The binder covered a broad, largely beta-strand surface of the dirigent protein from Linum tenue, where aromatic and aliphatic side chains lay among histidines and lysines, bordered by loops.

Target sequence: MALKNEKLTHLHFYYHNLLAGPNVTALPLNPKDFNHPAGLFGRLTMADNPLTLDPELNSTTVGRAQGLYGVASRTDATFMELFNFVFKADGEYRGSTVTVLGRNHILAAGIREMPVVGGTGVFGFARGKVHVKTHSFNTTTGNTVVKCDVYVFHY

Starting sequence of the 72-residue minibinder: SEERKARRERRDSKFSQEITMEQIQEFLEDDLDELEEIEAERQEAFDSVAGGKELTESEEEQRVLAYMFDPQ

The two are predicted to dock like this:
């Protein structure tokens, strides 16, 4: 029995976390408490965020990021994030998924990265990482577009 | 710099591509270079708004958190 050779795939897309406007994709699960001494610590948001080929929301959709994120630090803008990147059923990956569970300090110096902890379909047994960079951030609404570069080892 | 931007645009023109170990090193370097450009732009915008005064990282972080979770 011989092992299949690993492949290394680069995926590139824009992730849209939309908290307000006509196209809301993210839902805070607990009320904002401006009087809470730790600020937004512990606030969770459920999201079903589109993934697009270009930064514009109306550009080609390649999948969705479905998951959960929240502020996991009492003192800074550090998020815990869990997402399944679910690629379109009628696309080249036929509904395969890449799963990310990681820490994202959105204002940290240096590369913001989170590990790929697995996947399904074409990305079965996947390992790797995703690099994230904020493409745009609306200071009134919190709507955010994030450039994602995924480097995934799979078979 | 124009050559570097052109390389990133070619890299970023595809949703998916199989790559080699040599290409991944180049791609990771491009990620870092892009981040450095973004951070330089952020610092210039911050200096313009704050009138040259620097805010601490903690103060900037609290402003960003407030905006990210306060739909208007």
């Amino acid at each position: 029995m011989a092992l299949k050779n690993e492949k290394l795939t680069h995926l590139h897309f824009y992730y849209h976390n939309l908290l307000a406007g006509p196209n809301v994709t993210a839902l805070p699960l607990n009320p904002k408490d401006f009087n809470h001494p730790a600020g937004l610590f512990g606030r969770l948001t459920m999201a079903d965020n589109p993934l697009t080929l270009d930064p514009e929301l109306n550009s080609t959709t390649v999948g969705r990021a479905q998951g959960l994120y929240g502020v996991a630090s009492r003192t800074d803008a550090t998020f815990m994030e869990l997402f399944n990147f679910v690629f379109k059923a009628d696309g080249e990956y036929r509904g395969s998924t890449v799963t990310v569970l990681g820490r994202n300090h959105i204002l940290a110096a240096g590369i913001r990265e989170m590990p790929v902890v697995g996947g399904t379909g074409v990305f079965g047994f996947a390992r790797g990482k995703v690099h994230v960079k904020t493409h745009s951030f609306n200071t009134t609404t919190g709507n955010t577009v994030v450039k994602c570069d995924v480097y995934v080892f799979h078979y | 710099s124009e050559e570097r931007k052109a390389r990133r645009e070619r890299r970023d023109s595809k949703f998916s591509q199989e790559i080699t170990m040599e290409q991944i090193q180049e791609f990771l370097e491009d990620d870092l270079d892009e981040l450095e450009e973004i951070e330089a732009e952020r610092q210039e915008a911050f200096d313009s708004v704050a009138g040259g005064k620097e805010l601490t990282e903690s103060e900037e972080e609290q402003r960003v958190l407030a905006y990210m979770f306060d739909p208007q």

All structures and outcomes were computed rather than measured, with each effect judged by comparing predicted interfaces.

The first trial changed binder phenylalanine 15 to threonine and glutamate 61 to asparagine, for a large predicted loss. Phe15, in a loop, had nestled among target Leu11, Phe13, Val62, Phe87 and Tyr93, while Glu61, in the third helix, had touched target Leu107. The variant could not be placed reliably, and neither mutation could be blamed alone.

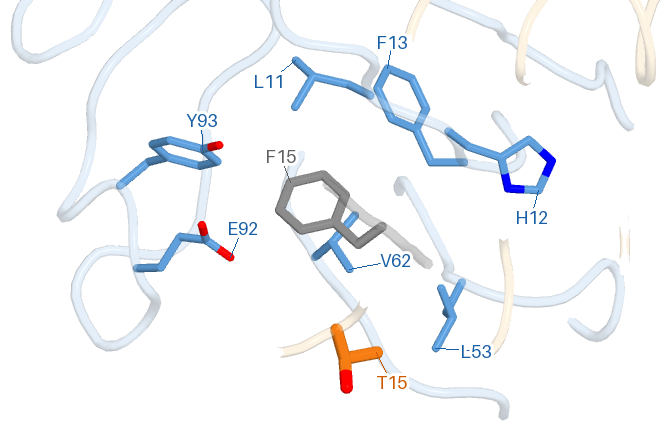
Phenylalanine 15 to threonine, overlaid on the earlier pose near target Phe13 and Tyr93, with the old side chain gray, the new orange and target residues blue. These views use one predicted model apiece and draw its polar contacts as dashes; the text counts only contacts that most of the models share.

Changing phenylalanine 15 to tryptophan and phenylalanine 27 to leucine scored far below the start. Tryptophan may have crowded the hydrophobic pocket, while leucine removed a second-helix ring that had rested against target His10 and Tyr151. No dependable pose emerged to support either idea.

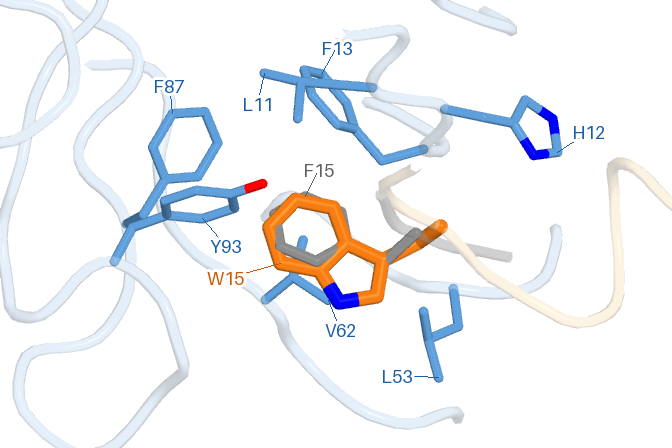
Phenylalanine 15 to tryptophan, with target Phe13, Phe87 and Tyr93.

Alanine 45 to isoleucine, in the second helix, gave a predicted gain and was carried forward. Alanine had made no lasting contact, whereas isoleucine reached target Leu107 and Phe137, probably burying more of this hydrophobic patch. Nearby, binder Arg42 gained a hydrogen bond to the backbone of target Leu107.

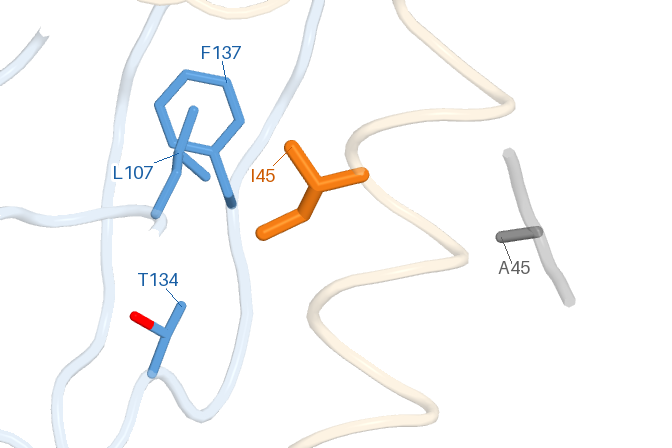
Alanine 45 to isoleucine near target Leu107 and Phe137, with the old binder overlaid on the new pose.

Phenylalanine 15 to tyrosine scored below the best design so far. The residue kept its backbone hydrogen bond to target His12 and most of its packing, but traded target Leu11 for Leu53. The mostly nonpolar pocket presumably accommodated the added hydroxyl poorly.

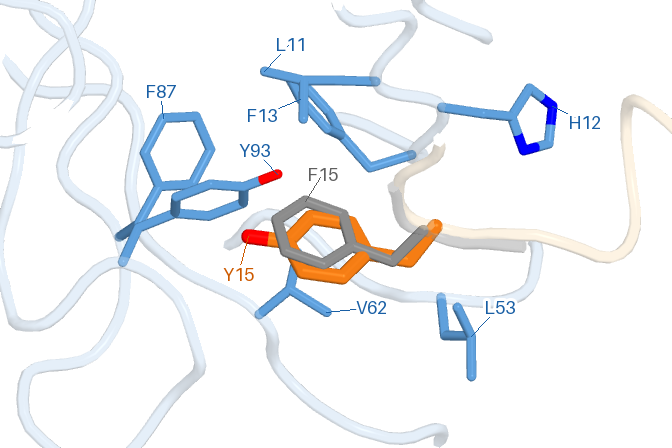
Phenylalanine 15 to tyrosine, among target Leu11, Leu53 and Phe87.

Glutamate 41 to glutamine left the prediction essentially unchanged and was not kept. Glutamate had leaned from the second helix against target His135, and glutamine hydrogen-bonded to that residue's backbone. The negative charge therefore seemed dispensable.

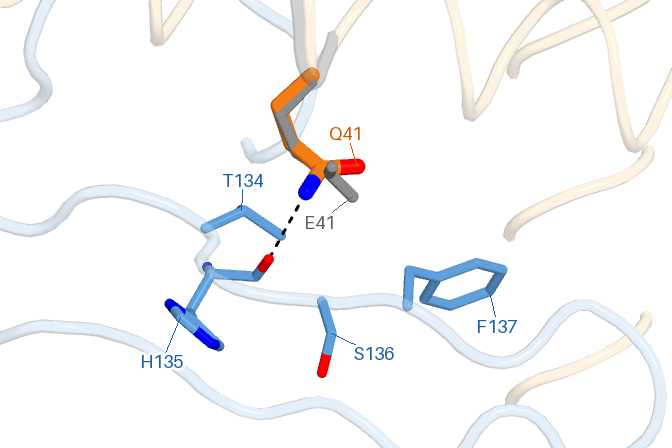
Glutamate 41 to glutamine, beside target His135.

Arginine 42 to methionine was expected to reduce affinity. Arginine had bonded to the backbone of target Leu107 and lain along Ala108 and Ala109, whereas methionine met target Thr134. Its side chain could not donate a hydrogen bond, which likely loosened the hold on this loop.

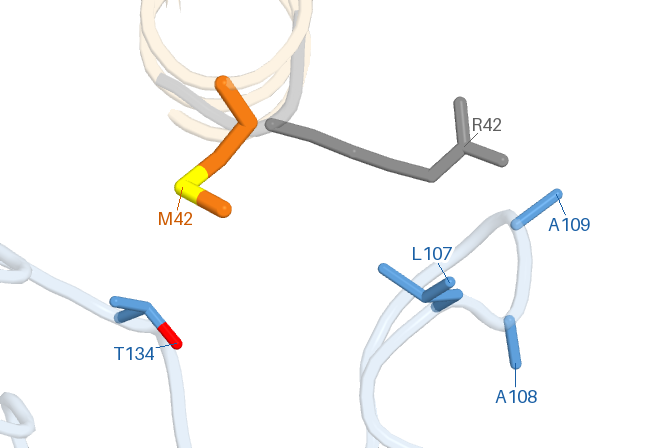
Arginine 42 to methionine, with target Leu107, Ala109 and Thr134.

Valine 64 to leucine, in the third helix, brought a predicted loss. Leucine retained target Leu107 and Phe137 and added Ile106, but binder Ile45 lost touch with Leu107, and binder Glu34 lost its salt bridge to target Lys133. The extra bulk may have disturbed the wider fit.

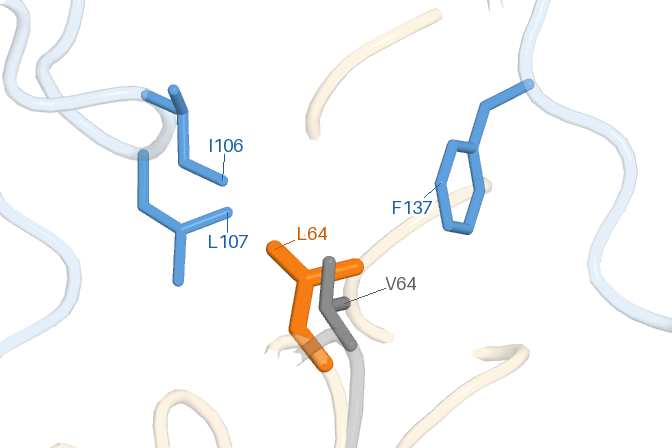
Valine 64 to leucine, against target Ile106, Leu107 and Phe137.

The next trial paired phenylalanine 15 to valine with serine 16 to histidine and scored far below the best design so far. Phe15 had filled its pocket, and Ser16, on the binder's short strand, had hydrogen-bonded to target Tyr93. The new pose was too uncertain to show what replaced either interaction.

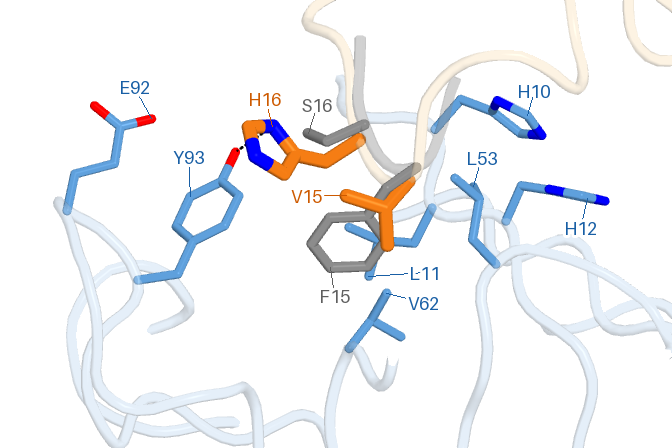
Phenylalanine 15 to valine and serine 16 to histidine, near target Val62 and Tyr93.

Tyrosine 67 to leucine was expected to enhance affinity and joined Ile45 in the design. Tyrosine had extended from the third helix to target Thr139 and Thr140, bonding to the former's backbone. Leucine settled against Phe137 and Thr139 instead, and binder Phe69 gained target Leu44 and Tyr69. Better hydrophobic packing apparently outweighed the lost bond.

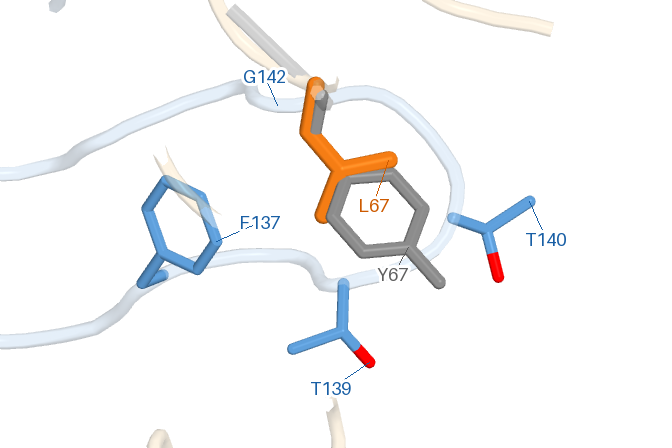
Tyrosine 67 to leucine, with target Phe137, Thr139 and Thr140.

Phenylalanine 27 to histidine scored about level with the best design so far and was set aside. Histidine preserved the contacts with target His10 and Tyr151 and added a hydrogen bond to the latter, suggesting that the site tolerated polarity.

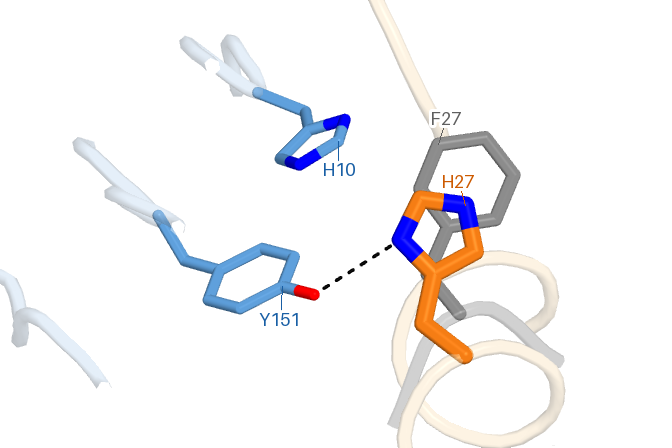
Phenylalanine 27 to histidine, beside target His10 and Tyr151.

Leucine 28 to threonine, in the second helix, caused a large predicted loss. Leucine had only grazed target Lys129, His131 and Tyr151, and threonine just brushed His131. Such light contacts did not explain the size of the effect, although threonine's lower helix propensity may have contributed.

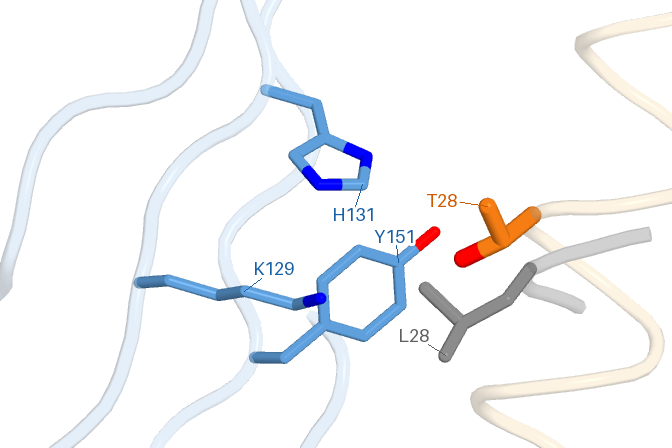
Leucine 28 to threonine, near target Lys129, His131 and Tyr151.

Glutamate 61 to aspartate scored below the best design so far. Hydrogen bonds to target His105 and the Ala77 backbone survived, but the shorter side chain left target Leu107 and lay against Asp76. Exchanging a hydrophobic neighbor for a like-charged one was a plausible cost.

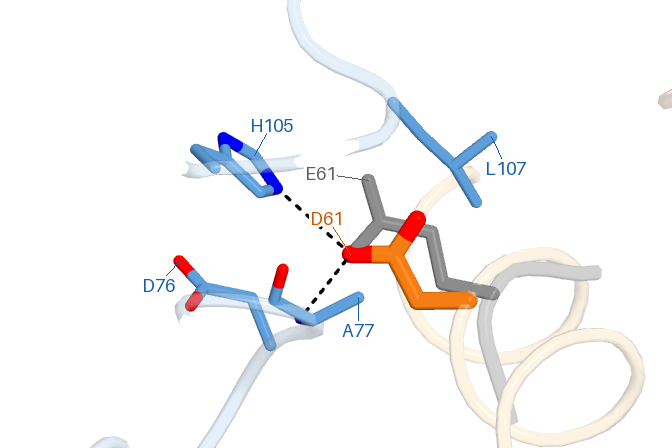
Glutamate 61 to aspartate, among target Asp76, Ala77, His105 and Leu107.

Together, phenylalanine 27 to asparagine and glutamate 41 to valine produced a predicted gain, and both were kept. Asn27 replaced ring packing against target His10 and Tyr151 with a hydrogen bond to Tyr151. Val41 only skimmed target Thr134 and His135, where glutamate had rested on His135. Neither mutation was tried alone, so the credit could not be divided.

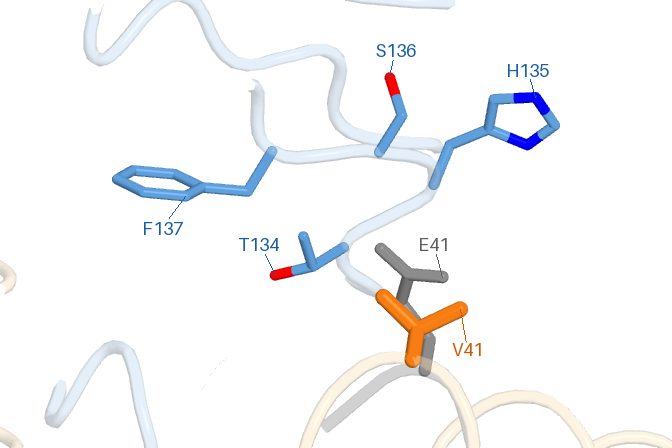
Glutamate 41 to valine, near target Thr134 and His135.

Combining aspartate 12 to histidine with asparagine 27 to glutamine was expected to reduce affinity. In the binder's first helix, the salt bridge from Asp12 to target Lys147 gave way to a hydrogen bond and packing. Gln27 lacked asparagine's bond to target Tyr151. Either change could have been responsible.

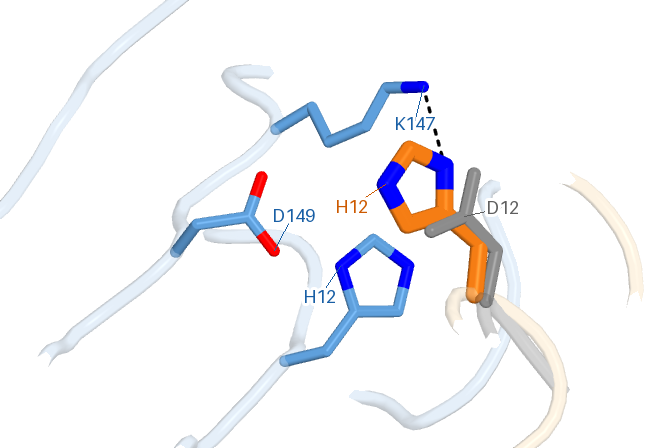
Binder aspartate 12 to histidine, with target His12, Lys147 and Asp149.

Isoleucine 24 to phenylalanine made no appreciable predicted difference, so isoleucine stayed. Both side chains reached from the second helix to target Leu8 and Tyr151. Binder Met21 lost its contact with Leu8 while binder Glu18 gained target Lys7, among other shifts that may have balanced out.

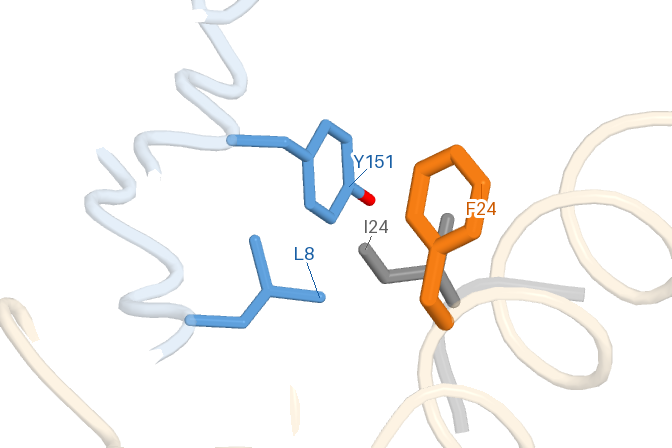
Isoleucine 24 to phenylalanine, against target Leu8 and Tyr151.

With phenylalanine 15 to proline and leucine 65 to phenylalanine, the predicted loss was large. Proline retained a backbone bond to target His12 but packed only against Leu53, leaving the pocket's aromatic residues behind. In the third helix, Phe65 kept target Val71, Ala77 and Phe79 but swapped Leu40 for Asp76. The vacated pocket was a plausible cause, though the trial did not isolate it.

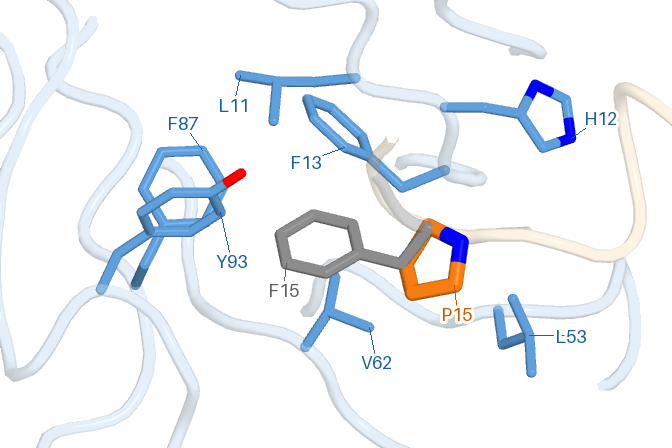
Phenylalanine 15 to proline, with target His12, Leu53 and Phe87.

Isoleucine 24 to phenylalanine, now paired with arginine 42 to tryptophan, scored far below the best design so far. Phe24 again met target Leu8 and Tyr151 and had been neutral alone, which pointed to Trp42. Its ring touched target Leu107 and Thr134 but, like methionine, lacked arginine's bond to the loop backbone.

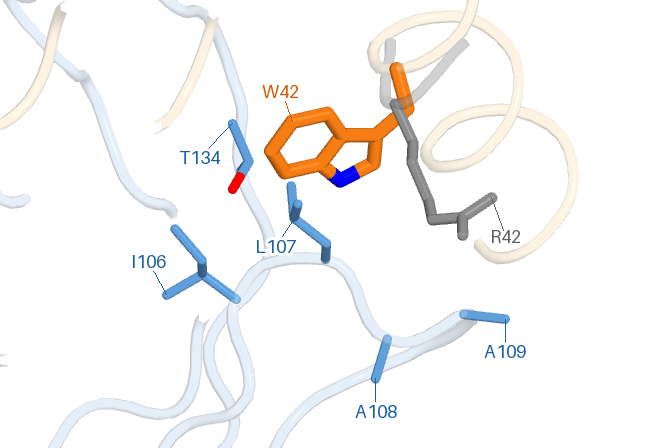
Arginine 42 to tryptophan, near target Leu107, Ala109 and Thr134.

Leucine 67 to asparagine gave a predicted loss. Asparagine bonded to the backbone of target Thr139, as tyrosine had, but gave up Phe137, and binder Phe69 lost target Leu44 and Tyr69. Nonpolar packing again appeared more valuable here than that hydrogen bond.

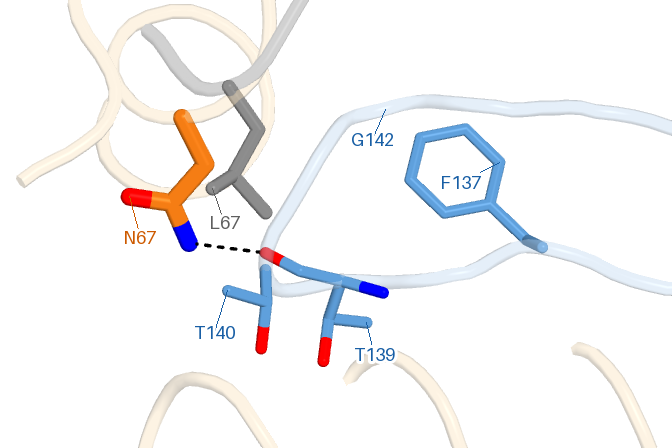
Leucine 67 to asparagine, beside target Phe137 and Thr139.

The best design overall scored far above the start and carried phenylalanine 27 to asparagine, glutamate 41 to valine, alanine 45 to isoleucine and tyrosine 67 to leucine.

Its sequence: SEERKARRERRDSKFSQEITMEQIQENLEDDLDELEEIEAVRQEIFDSVAGGKELTESEEEQRVLALMFDPQ

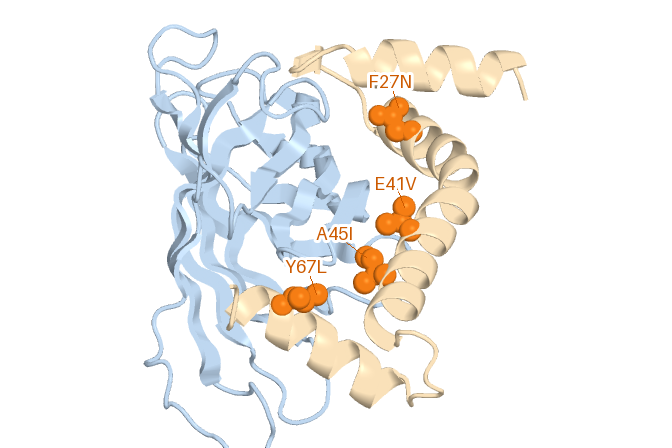
The final complex, with the target pale blue, the binder pale orange and side chains that differ from the start as orange spheres.

At one end of the interface, the predictions favored phenylalanine at binder position 15 in the pocket around target Phe13, Phe87 and Tyr93, alongside backbone pairing with target Leu8, His10 and His12. At the other, they favored aliphatic side chains around target Leu107 and Phe137, supplied by binder Ile45, Val64 and Leu67. Binder Leu65, Met68 and Phe69 extended this hydrophobic cover over target Phe79.

Among polar binder residues, the predictions preferred Arg42, bonded to the target's loop backbone, and Glu61, long enough to reach target Leu107. The acidic binder residues Asp12, Asp31 and Glu34 faced target Lys133 or Lys147, while binder positions 24, 27 and 41 allowed some variety. The changes to avoid, by these predictions, were replacing Phe15 or Arg42, putting threonine at 28, shortening Glu61, enlarging Val64, or trading the packing of Leu67 for a hydrogen bond.